# Side-chain swaps in a nanobody against Lsr2

The target is the Lsr2 protein from Micromonosporaceae.

Target sequence: MQRIVHINAAETLGEIPIPVHVTAEDEHFAVLAVVVHAAEEWPAGPVCRNERVPHPCRLHRWGREVLRRRGLSDARVEELAARTRADLSRRGARR

Starting nanobody binder, numbered sequentially along the chain: QVQLVESGGGLVQAGDSLRLSCAASGRYFSIMDMGWFRQAPGKERERVASISDDGDSTDYADSVKGRFTISRDNAKRTLYLQMNTLKPEDTAVYYCAAGFGRYLDYWGQGTQVTVSS

This is the structural model for those sequences.
């Protein structure tokens, strides 16, 4: 099976290949990646909340592409992201 | 889903070294932040060390800085904890945990480390 990988020179290490057939499990983790690696607004521009690099970071981009290949519109992705943010808020802080 | 299995615990003497391993199932290892936690009898669970998904960022509890080293091998889907200069107060069940950012949803069953004086 050939994996399709969206890589440029700056993203060669740690990049996860995008599966040819996106499963429900891939969708779940893609939504988490989009939510956890969301933009945090700073005067110099948006920064990835989790990796502290310019947004969008590699994992946010991976998550969005997986969801796109799943066939989800931007509106649907934002709806899933909102539900996931609410769920994570209820679950509390990292231990 | 993601399953985590710790190994490498045991009974050792103060001053000894021990290396813990955590094997992960599934293909999502390299997108998850991971950490080692421990819990001694009668005490709260505490973070020992954490490492980012790409391995570039690590953090340690003050009590283990300079003695313990967290690392990961994404190709082998394995997290490690090298524990040097062990002390009786390091005695605990050690847990591997994984997740996204501060949301560590996946936990192993733990491996016992006992350090005798």
């Amino acid at each position: 099976m050939q994996r399709i990988v969206h890589i440029n020179a700056a993203e060669t290490l740690g990049e996860i290949p995008i599966p040819v057939h996106v499963t429900a499990e891939d969708e779940h983790f893609a939504v988490l990646a989009v939510v956890v690696h969301a933009a945090e607004e700073w005067p110099a521009g948006p920064v990835c909340r989790n990796e502290r690099v310019p947004h969008p970071c590699r994992l946010h981009r991976w998550g969005r592409e997986v969801l796109r290949r799943r066939g989800l519109s931007d509106a649907r992705v934002e709806e899933l992201a909102a539900r996931t943010r609410a769920d994570l808020s209820r679950r509390g802080a990292r231990r | 889903q993601v399953q985590l299995v710790e190994s490498g615990g045991g009974l050792v003497q103060a001053g000894d070294s021990l290396r813990l391993s955590c094997a992960a199932s599934g293909r999502y290892f390299s997108i998850m932040d991971m950490g080692w936690f421990r819990q001694a009898p009668g005490k709260e669970r505490e973070r020992v060390a954490s490492i980012s998904d790409d391995g570039d960022s690590t953090d340690y509890a003050d009590s283990v800085k300079g003695r313990f080293t967290i690392s990961r091998d994404n190709a082998k889907r394995t997290l490690y904890l090298q524990m040097n200069t062990l002390k009786p107060e390091d005695t605990a069940v050690y847990y591997c945990a994984a997740g996204f950012g501060r949301y560590l949803d996946y936990w192993g069953q733990g491996t016992q480390v006992t350090v005798s004086s």

All structures and binding outcomes here are computed predictions, not measurements.

## The CDR loops, one residue at a time

Trial 1. The starting design has no reliable modelled pose, so its CDR2 residue D53 has no assignable partner. What effect does D53→Y have on predicted affinity?

Result: Predicted affinity increases greatly, and this design becomes the parent, the one on which further swaps are made. Y53 hydrogen-bonds to target E51 and packs against E51 and L59. The swap probably helps by replacing a negative charge near that glutamate with a ring that can cover leucine.

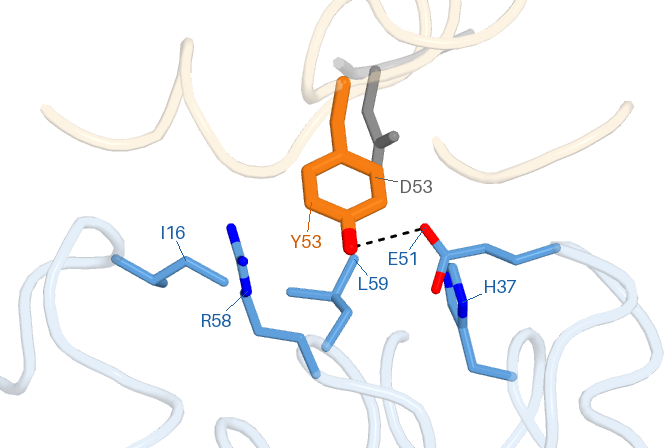
D53→Y near target E51 and L59, with the old side chain gray, the new one orange and target residues blue. Dashes in these pictures mark polar contacts in a single prediction; the description keeps to bonds found in a majority of the models.

Trial 2. In CDR3, F100 rests on the target's helical residues F29, L32, A33 and V36. Would the binder be expected to bind better or worse after F100→W?

Result: Much worse, in the model. W100 reaches target H37 and L59 but gives up F29. The larger ring may be unable to sit where phenylalanine does.

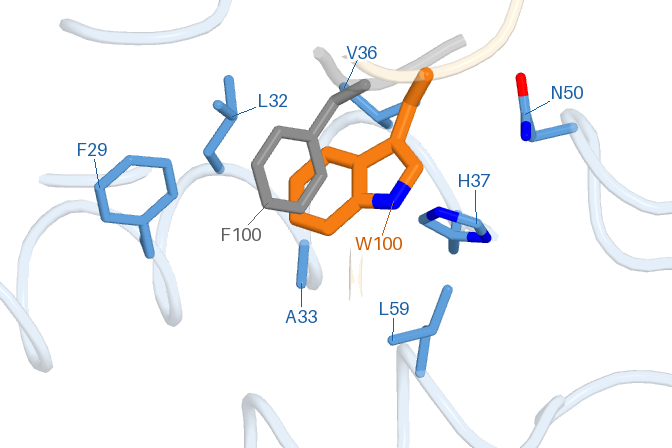
F100→W among target F29, L32, A33, V36, H37 and L59.

Trial 3. D33 in CDR1 hydrogen-bonds to target N50. Does D33→W compromise predicted recognition of the target?

Result: Yes, predicted recognition is severely compromised. W33 packs against and hydrogen-bonds to target E51, and binder R102 picks up N50. However, binder Y53 loses its bond to E51 and binder M32 leaves target F29, suggesting that the bulky ring displaces its neighbours.

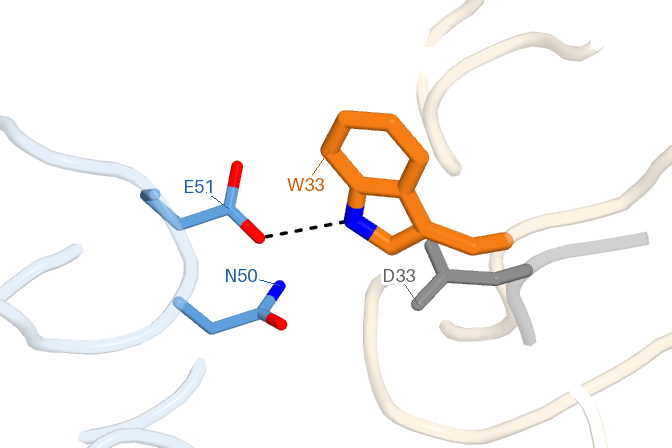
D33→W beside target N50 and E51.

## CDR3 and the tyrosines of CDR1 and CDR2

Trial 4. In CDR3, R102 grazes target R95, Y103 lies against target L88, and D105 forms a salt bridge with target R91. Is R102→E/Y103→I/D105→Q likely to harm binding?

Result: Yes, it is predicted to be very harmful. I103 still meets L88, but E102 has no lasting partner and Q105 only brushes target F29 and L32. The missing salt bridge is a plausible cause, though the swaps cannot be judged separately.

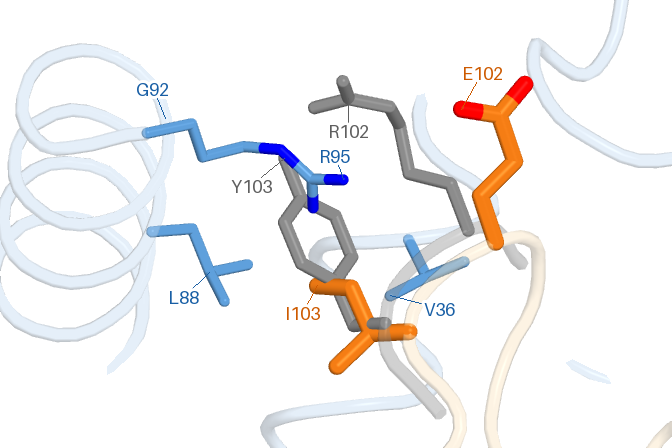
Y103→I and R102→E with target V36, L88, G92 and R95.

Trial 5. In CDR1, R27 forms a salt bridge with target D26, while Y28 packs on target E25, D26 and F29 and hydrogen-bonds to D26's side chain and backbone. Binder Y53 engages target E51 and L59. Is R27→E/Y28→R/Y53→F a predicted gain, loss or neutral change?

Result: A predicted loss. R28 takes over the salt bridge and touches target P19 and F29, while E27 makes no stable contact. F53 lies against target I16, R58 and L59 but has no hydroxyl for E51. The new packing apparently does not repay the polar contacts given up.

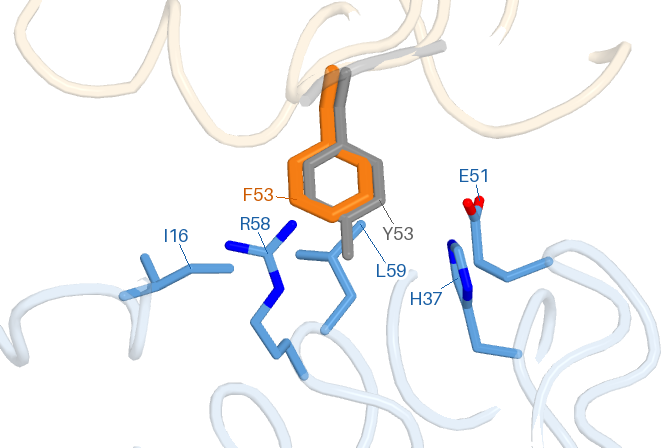
Y53→F among target I16, E51, R58 and L59.

Trial 6. Binder Y28 hydrogen-bonds to target D26, binder Y103 touches target L88, and D54 in CDR2 sits near the like-charged target E51. Is Y28→F/D54→H/Y103→V expected to be a stronger binder than the parent, or a weaker one?

Result: A weaker one, by prediction. H54 gains a hydrogen bond to E51, and V103 stays on L88. F28 keeps the ring's packing but cannot bond to D26, so the lost hydroxyl may contribute, as may the smaller side chain at 103.

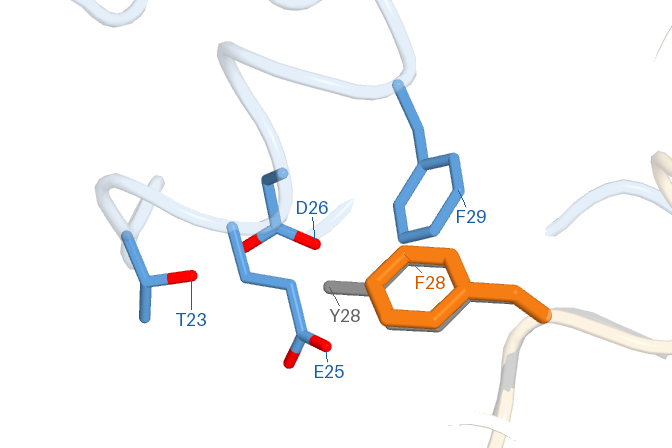
Y28→F beside target E25, D26 and F29.

## The binder's G101 and CDR1 face

Trial 7. G101 in CDR3 makes only glancing contact with target V36 and N50. How does G101→T affect predicted affinity?

Result: Predicted affinity decreases sharply. T101 adds no real contact, and binder D33 loses its hydrogen bond to N50. This position may need glycine's small size or its backbone freedom.

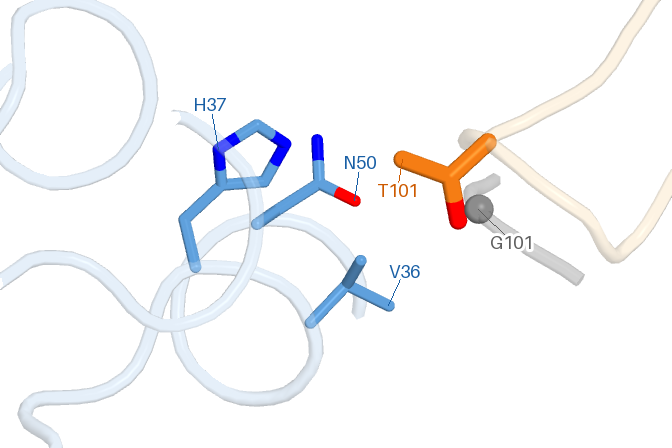
G101→T near target V36, H37 and N50.

Trial 8. Binder D54 lies near target E51, while binder G101 skims target V36 and N50 and binder R102 skims target R95. Would predicted binding be better or worse after D54→Y/G101→V/R102→G?

Result: Far worse, as predicted. No dependable pose emerges, so contacts cannot explain the result. A branched residue at 101 is a suspect, given trial 7.

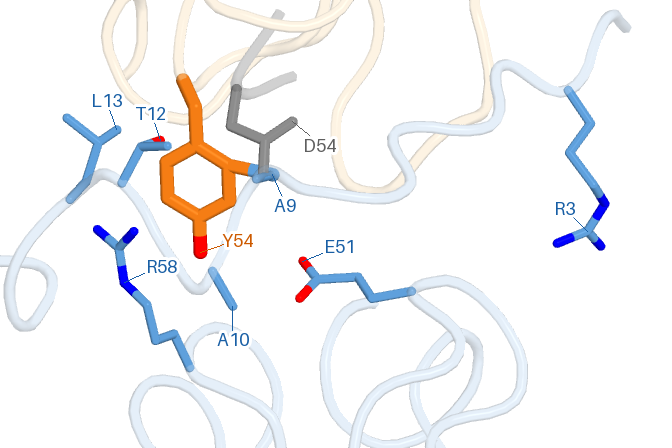
D54→Y with target residues including R3, E51 and R58.

Trial 9. In CDR1, Y28 covers target E25, D26 and F29, and I31 packs against target L59 and W62. Binder G101 lies by target V36 and N50. Does Y28→H/I31→S/G101→D compromise modelled recognition?

Result: Yes, modelled recognition suffers badly, and the binder has no trustworthy pose. Shrinking the hydrophobic surface of CDR1 and replacing the glycine could each contribute.

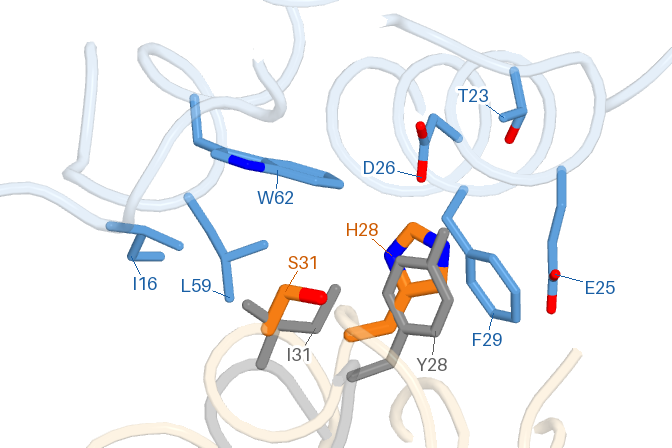
Y28→H and I31→S with target D26, F29, L59 and W62.

Trial 10. Binder Y28 and M32 both touch target F29, with Y28 also bonded to target D26. Binder D105 pairs with target R91. Is Y28→T/M32→L/D105→M likely to be harmful to binding?

Result: Yes, the predicted harm is large. T28 retains only F29, L32 of the binder loses steady contact, and M105 trades the salt bridge for packing on the target's L32. Binder D33 also releases target N50. New contacts from binder R27 and I31 seem too little to offset these losses.

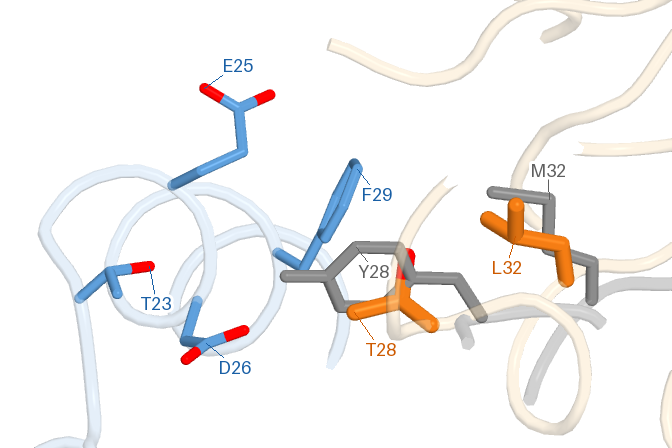
Y28→T and M32→L near target E25, D26 and F29.

Trial 11. Binder I31 rests on target L59 and W62, and binder F100 on target F29, L32, A33 and V36. D56 in CDR2 forms a salt bridge with target R3. Which label fits the predicted binding of I31→P/D56→S/F100→M: gain, loss or neutral?

Result: A predicted loss. M100 keeps phenylalanine's partners, P31 shifts to target I16, F29 and W62, and S56 has no steady partner. Binder D33 again loses target N50. The lost polar contacts may matter, and flexible methionine may fill the patch less well than a ring.

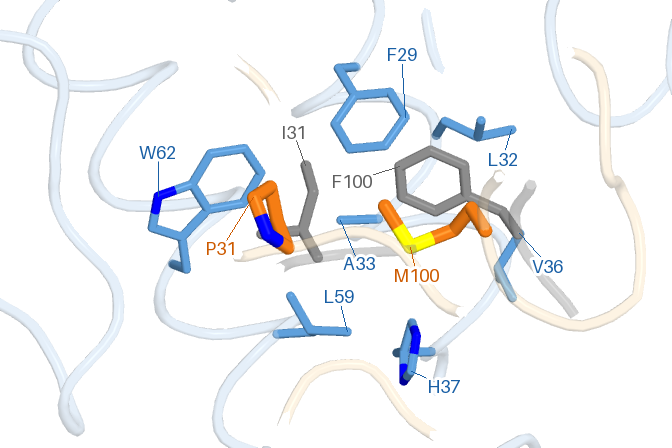
F100→M and I31→P with target F29, L32, V36, L59 and W62.

## CDR2 and the target loop around E51

Trial 12. Binder Y53 contacts target E51 and L59, binder D54 puts a negative charge near E51, and binder Y103 touches target L88. Is Y53→P/D54→S/Y103→W expected to be a stronger or a weaker binder than the parent?

Result: A stronger binder, by prediction, and it becomes the new parent. P53 packs on target H37 and L59. S54 hydrogen-bonds to E51 through backbone and side chain, and binder S52 bonds to it too, although binder D56 now lies near that charge. W103 packs on target L88 and R91 and bonds to L88's backbone. Exchanging repulsion at 54 for hydrogen bonds plausibly helps, but the swaps share the credit.

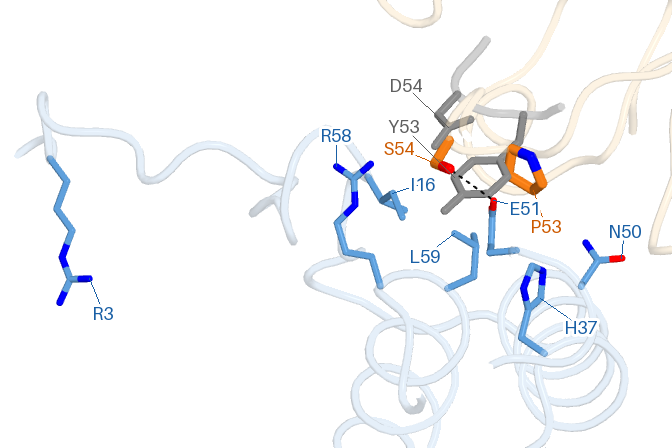
Y53→P and D54→S near target H37, E51 and L59.

Trial 13. Binder P53 now sits against target H37 and L59. What does P53→L do to predicted affinity?

Result: Predicted affinity decreases steeply. L53 keeps L59 and exchanges H37 for target I16, while binder S54 loses its bonds to target E51. Proline probably holds this version of CDR2 in a shape that presents the serine to the glutamate.

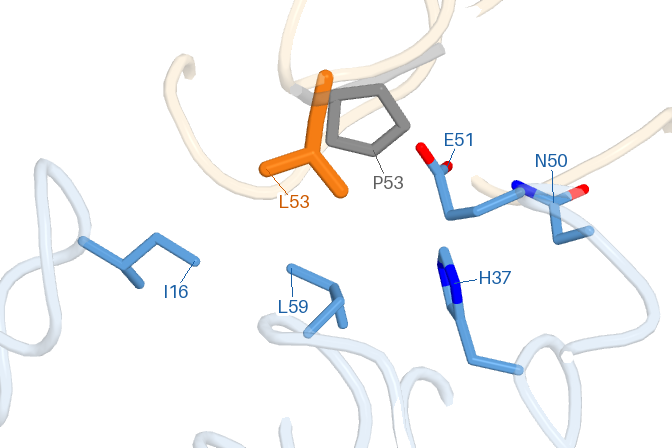
P53→L among target I16, H37, E51 and L59.

Trial 14. Binder S52 hydrogen-bonds to target E51, binder F100 covers the target's helix from F29 to V36, and binder R102 brushes target A93 and R94. Would the binder be expected to do better or worse after S52→F/F100→N/R102→K?

Result: Worse, in the model. F52 packs on target N50 and E51 without a hydrogen bond, and binder S54 loses its backbone bond to E51. N100 touches only target L32, and K102 just grazes target R95. A ring where a donor was and an amide on a hydrophobic patch both look like poor matches.

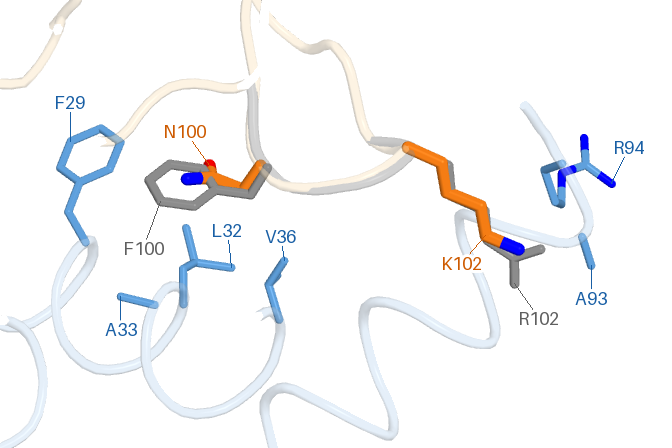
F100→N and R102→K with target F29, L32, V36, A93 and R94.

Trial 15. Binder Y28 engages target E25, D26 and F29. Binder D56 touches target V53 near the like charge of E51, and binder G101 skims target V36 and N50. Does Y28→L/D56→S/G101→N compromise predicted recognition?

Result: Yes, predicted recognition is compromised, even though S56 hydrogen-bonds to E51 and N101 to N50. L28 holds only F29, and binder F100 slips off target A33. Losing the tyrosine and the glycine may outweigh the new bonds.

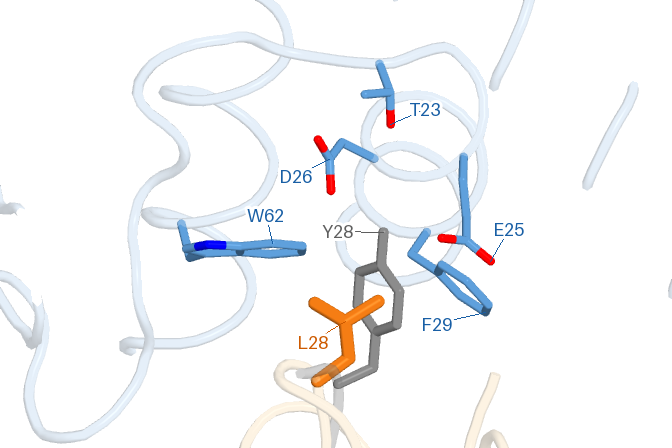
Y28→L beside target E25, D26 and F29.

Trial 16. Binder S52 donates a hydrogen bond to target E51. Is S52→N likely to be harmful to binding?

Result: No, it is predicted to be about neutral, and the parent keeps its serine. N52 preserves the bond and adds packing on E51, while binder S54 loses its backbone bond there and binder P53 leaves target H37. The gains and losses seem to cancel.

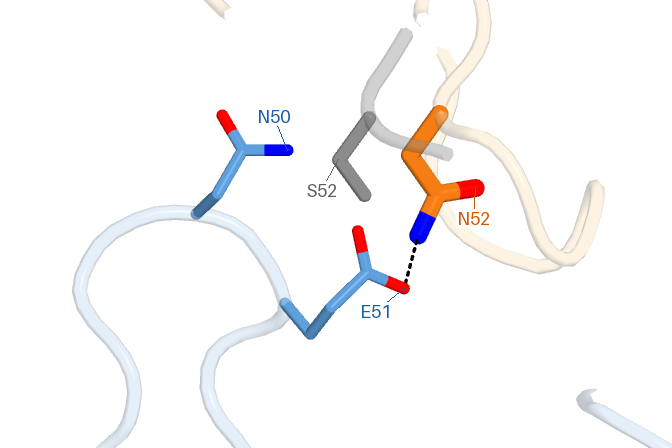
S52→N beside target N50 and E51.

Trial 17. In CDR2, S54 bonds to target E51, and S57 lightly touches target N50, E51 and R52. Binder F100 packs on target F29, L32, A33 and V36. Is S54→G/S57→R/F100→H a gain, a loss or neutral for predicted binding?

Result: A large predicted loss. G54 no longer bonds to E51, and H100 keeps only F29 and L32. R57 bonds to N50's backbone but brings its positive charge against R52. Each change could carry a cost.

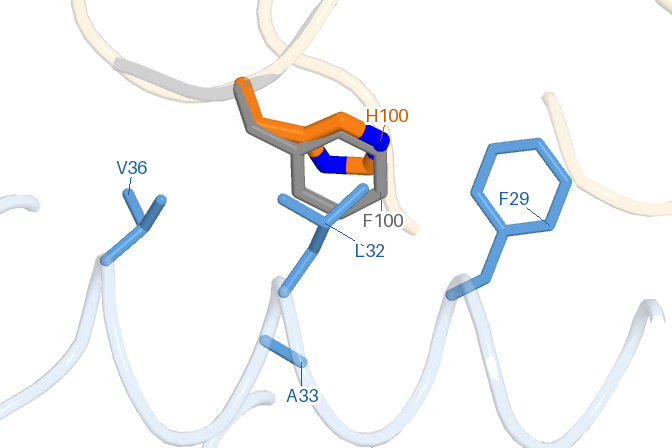
F100→H against target F29, L32, A33 and V36.

## The binder's I31 and CDR3 flank

Trial 18. Binder I31 packs on target F29, L59 and W62. In CDR3, D105 pairs with target R91, and Y106 grazes target F29. Is I31→T/D105→M/Y106→N expected to bind more strongly than the parent, or more weakly?

Result: Much more weakly, by prediction. T31 keeps L59 and W62 but not F29, and neither M105 nor N106 finds a stable partner. Binder M32 also leaves F29, and binder F100 leaves target A33. Thinner hydrophobic packing and the missing salt bridge are likely contributors.

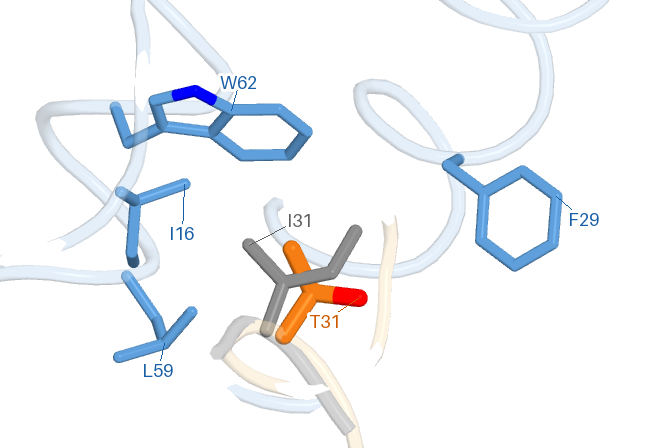
I31→T among target I16, F29, L59 and W62.

Trial 19. Binder I31 spans target F29, L59 and W62, and binder R102 brushes target A93 and R94. Binder W103 packs on target L88 and R91 and bonds to L88's backbone. How does I31→V/R102→G/W103→Y affect predicted affinity?

Result: Predicted affinity decreases. Y103 reproduces tryptophan's contacts, the shorter V31 misses F29, and G102 has no steady partner. Smaller side chains may fit less snugly, and glycine may loosen CDR3, but no single cause is isolated.

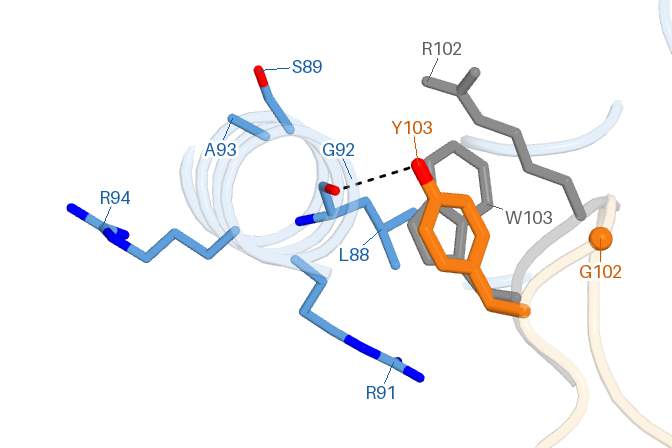
W103→Y and R102→G near target L88, R91, A93 and R94.

## What the target wants

The best design is the one from trial 12, which differs from the start by D53→P/D54→S/Y103→W. It has a confidently modelled interface and is predicted to bind far better than the starting design.

Final sequence: QVQLVESGGGLVQAGDSLRLSCAASGRYFSIMDMGWFRQAPGKERERVASISPSGDSTDYADSVKGRFTISRDNAKRTLYLQMNTLKPEDTAVYYCAAGFGRWLDYWGQGTQVTVSS

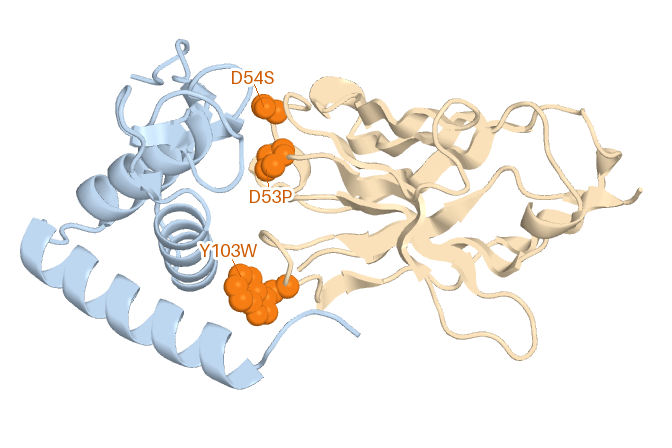
The whole final complex, with the target pale blue, the binder pale orange and side chains that differ from the start as orange spheres.

On the target's hydrophobic helices, the predictions favor phenylalanine at binder position 100, over F29, L32, A33 and V36. They also favor isoleucine at 31, against F29, L59 and W62, with binder M32 adding to the cover of F29. At the acidic edge, they favor tyrosine at 28, whose ring packs while its hydroxyl can bond to target D26, with binder R27 supplying a salt bridge.

Around target E51, the predictions favor small, neutral hydrogen-bond donors: serine or asparagine at binder position 52 and serine at 54, with proline between them. Binder D33 holds target N50. Toward target L88 and R91, they favor a large aromatic at 103, tryptophan in the best design, and aspartate at 105.

Single swaps argue most directly against tryptophan at 33 or 100, threonine in place of G101, and leucine in place of P53. Support for most other preferences comes from combined swaps and is less certain. Overall, the predictions favor keeping glycine at 101, avoiding like charges face to face, and not buying a new contact at the expense of established ones.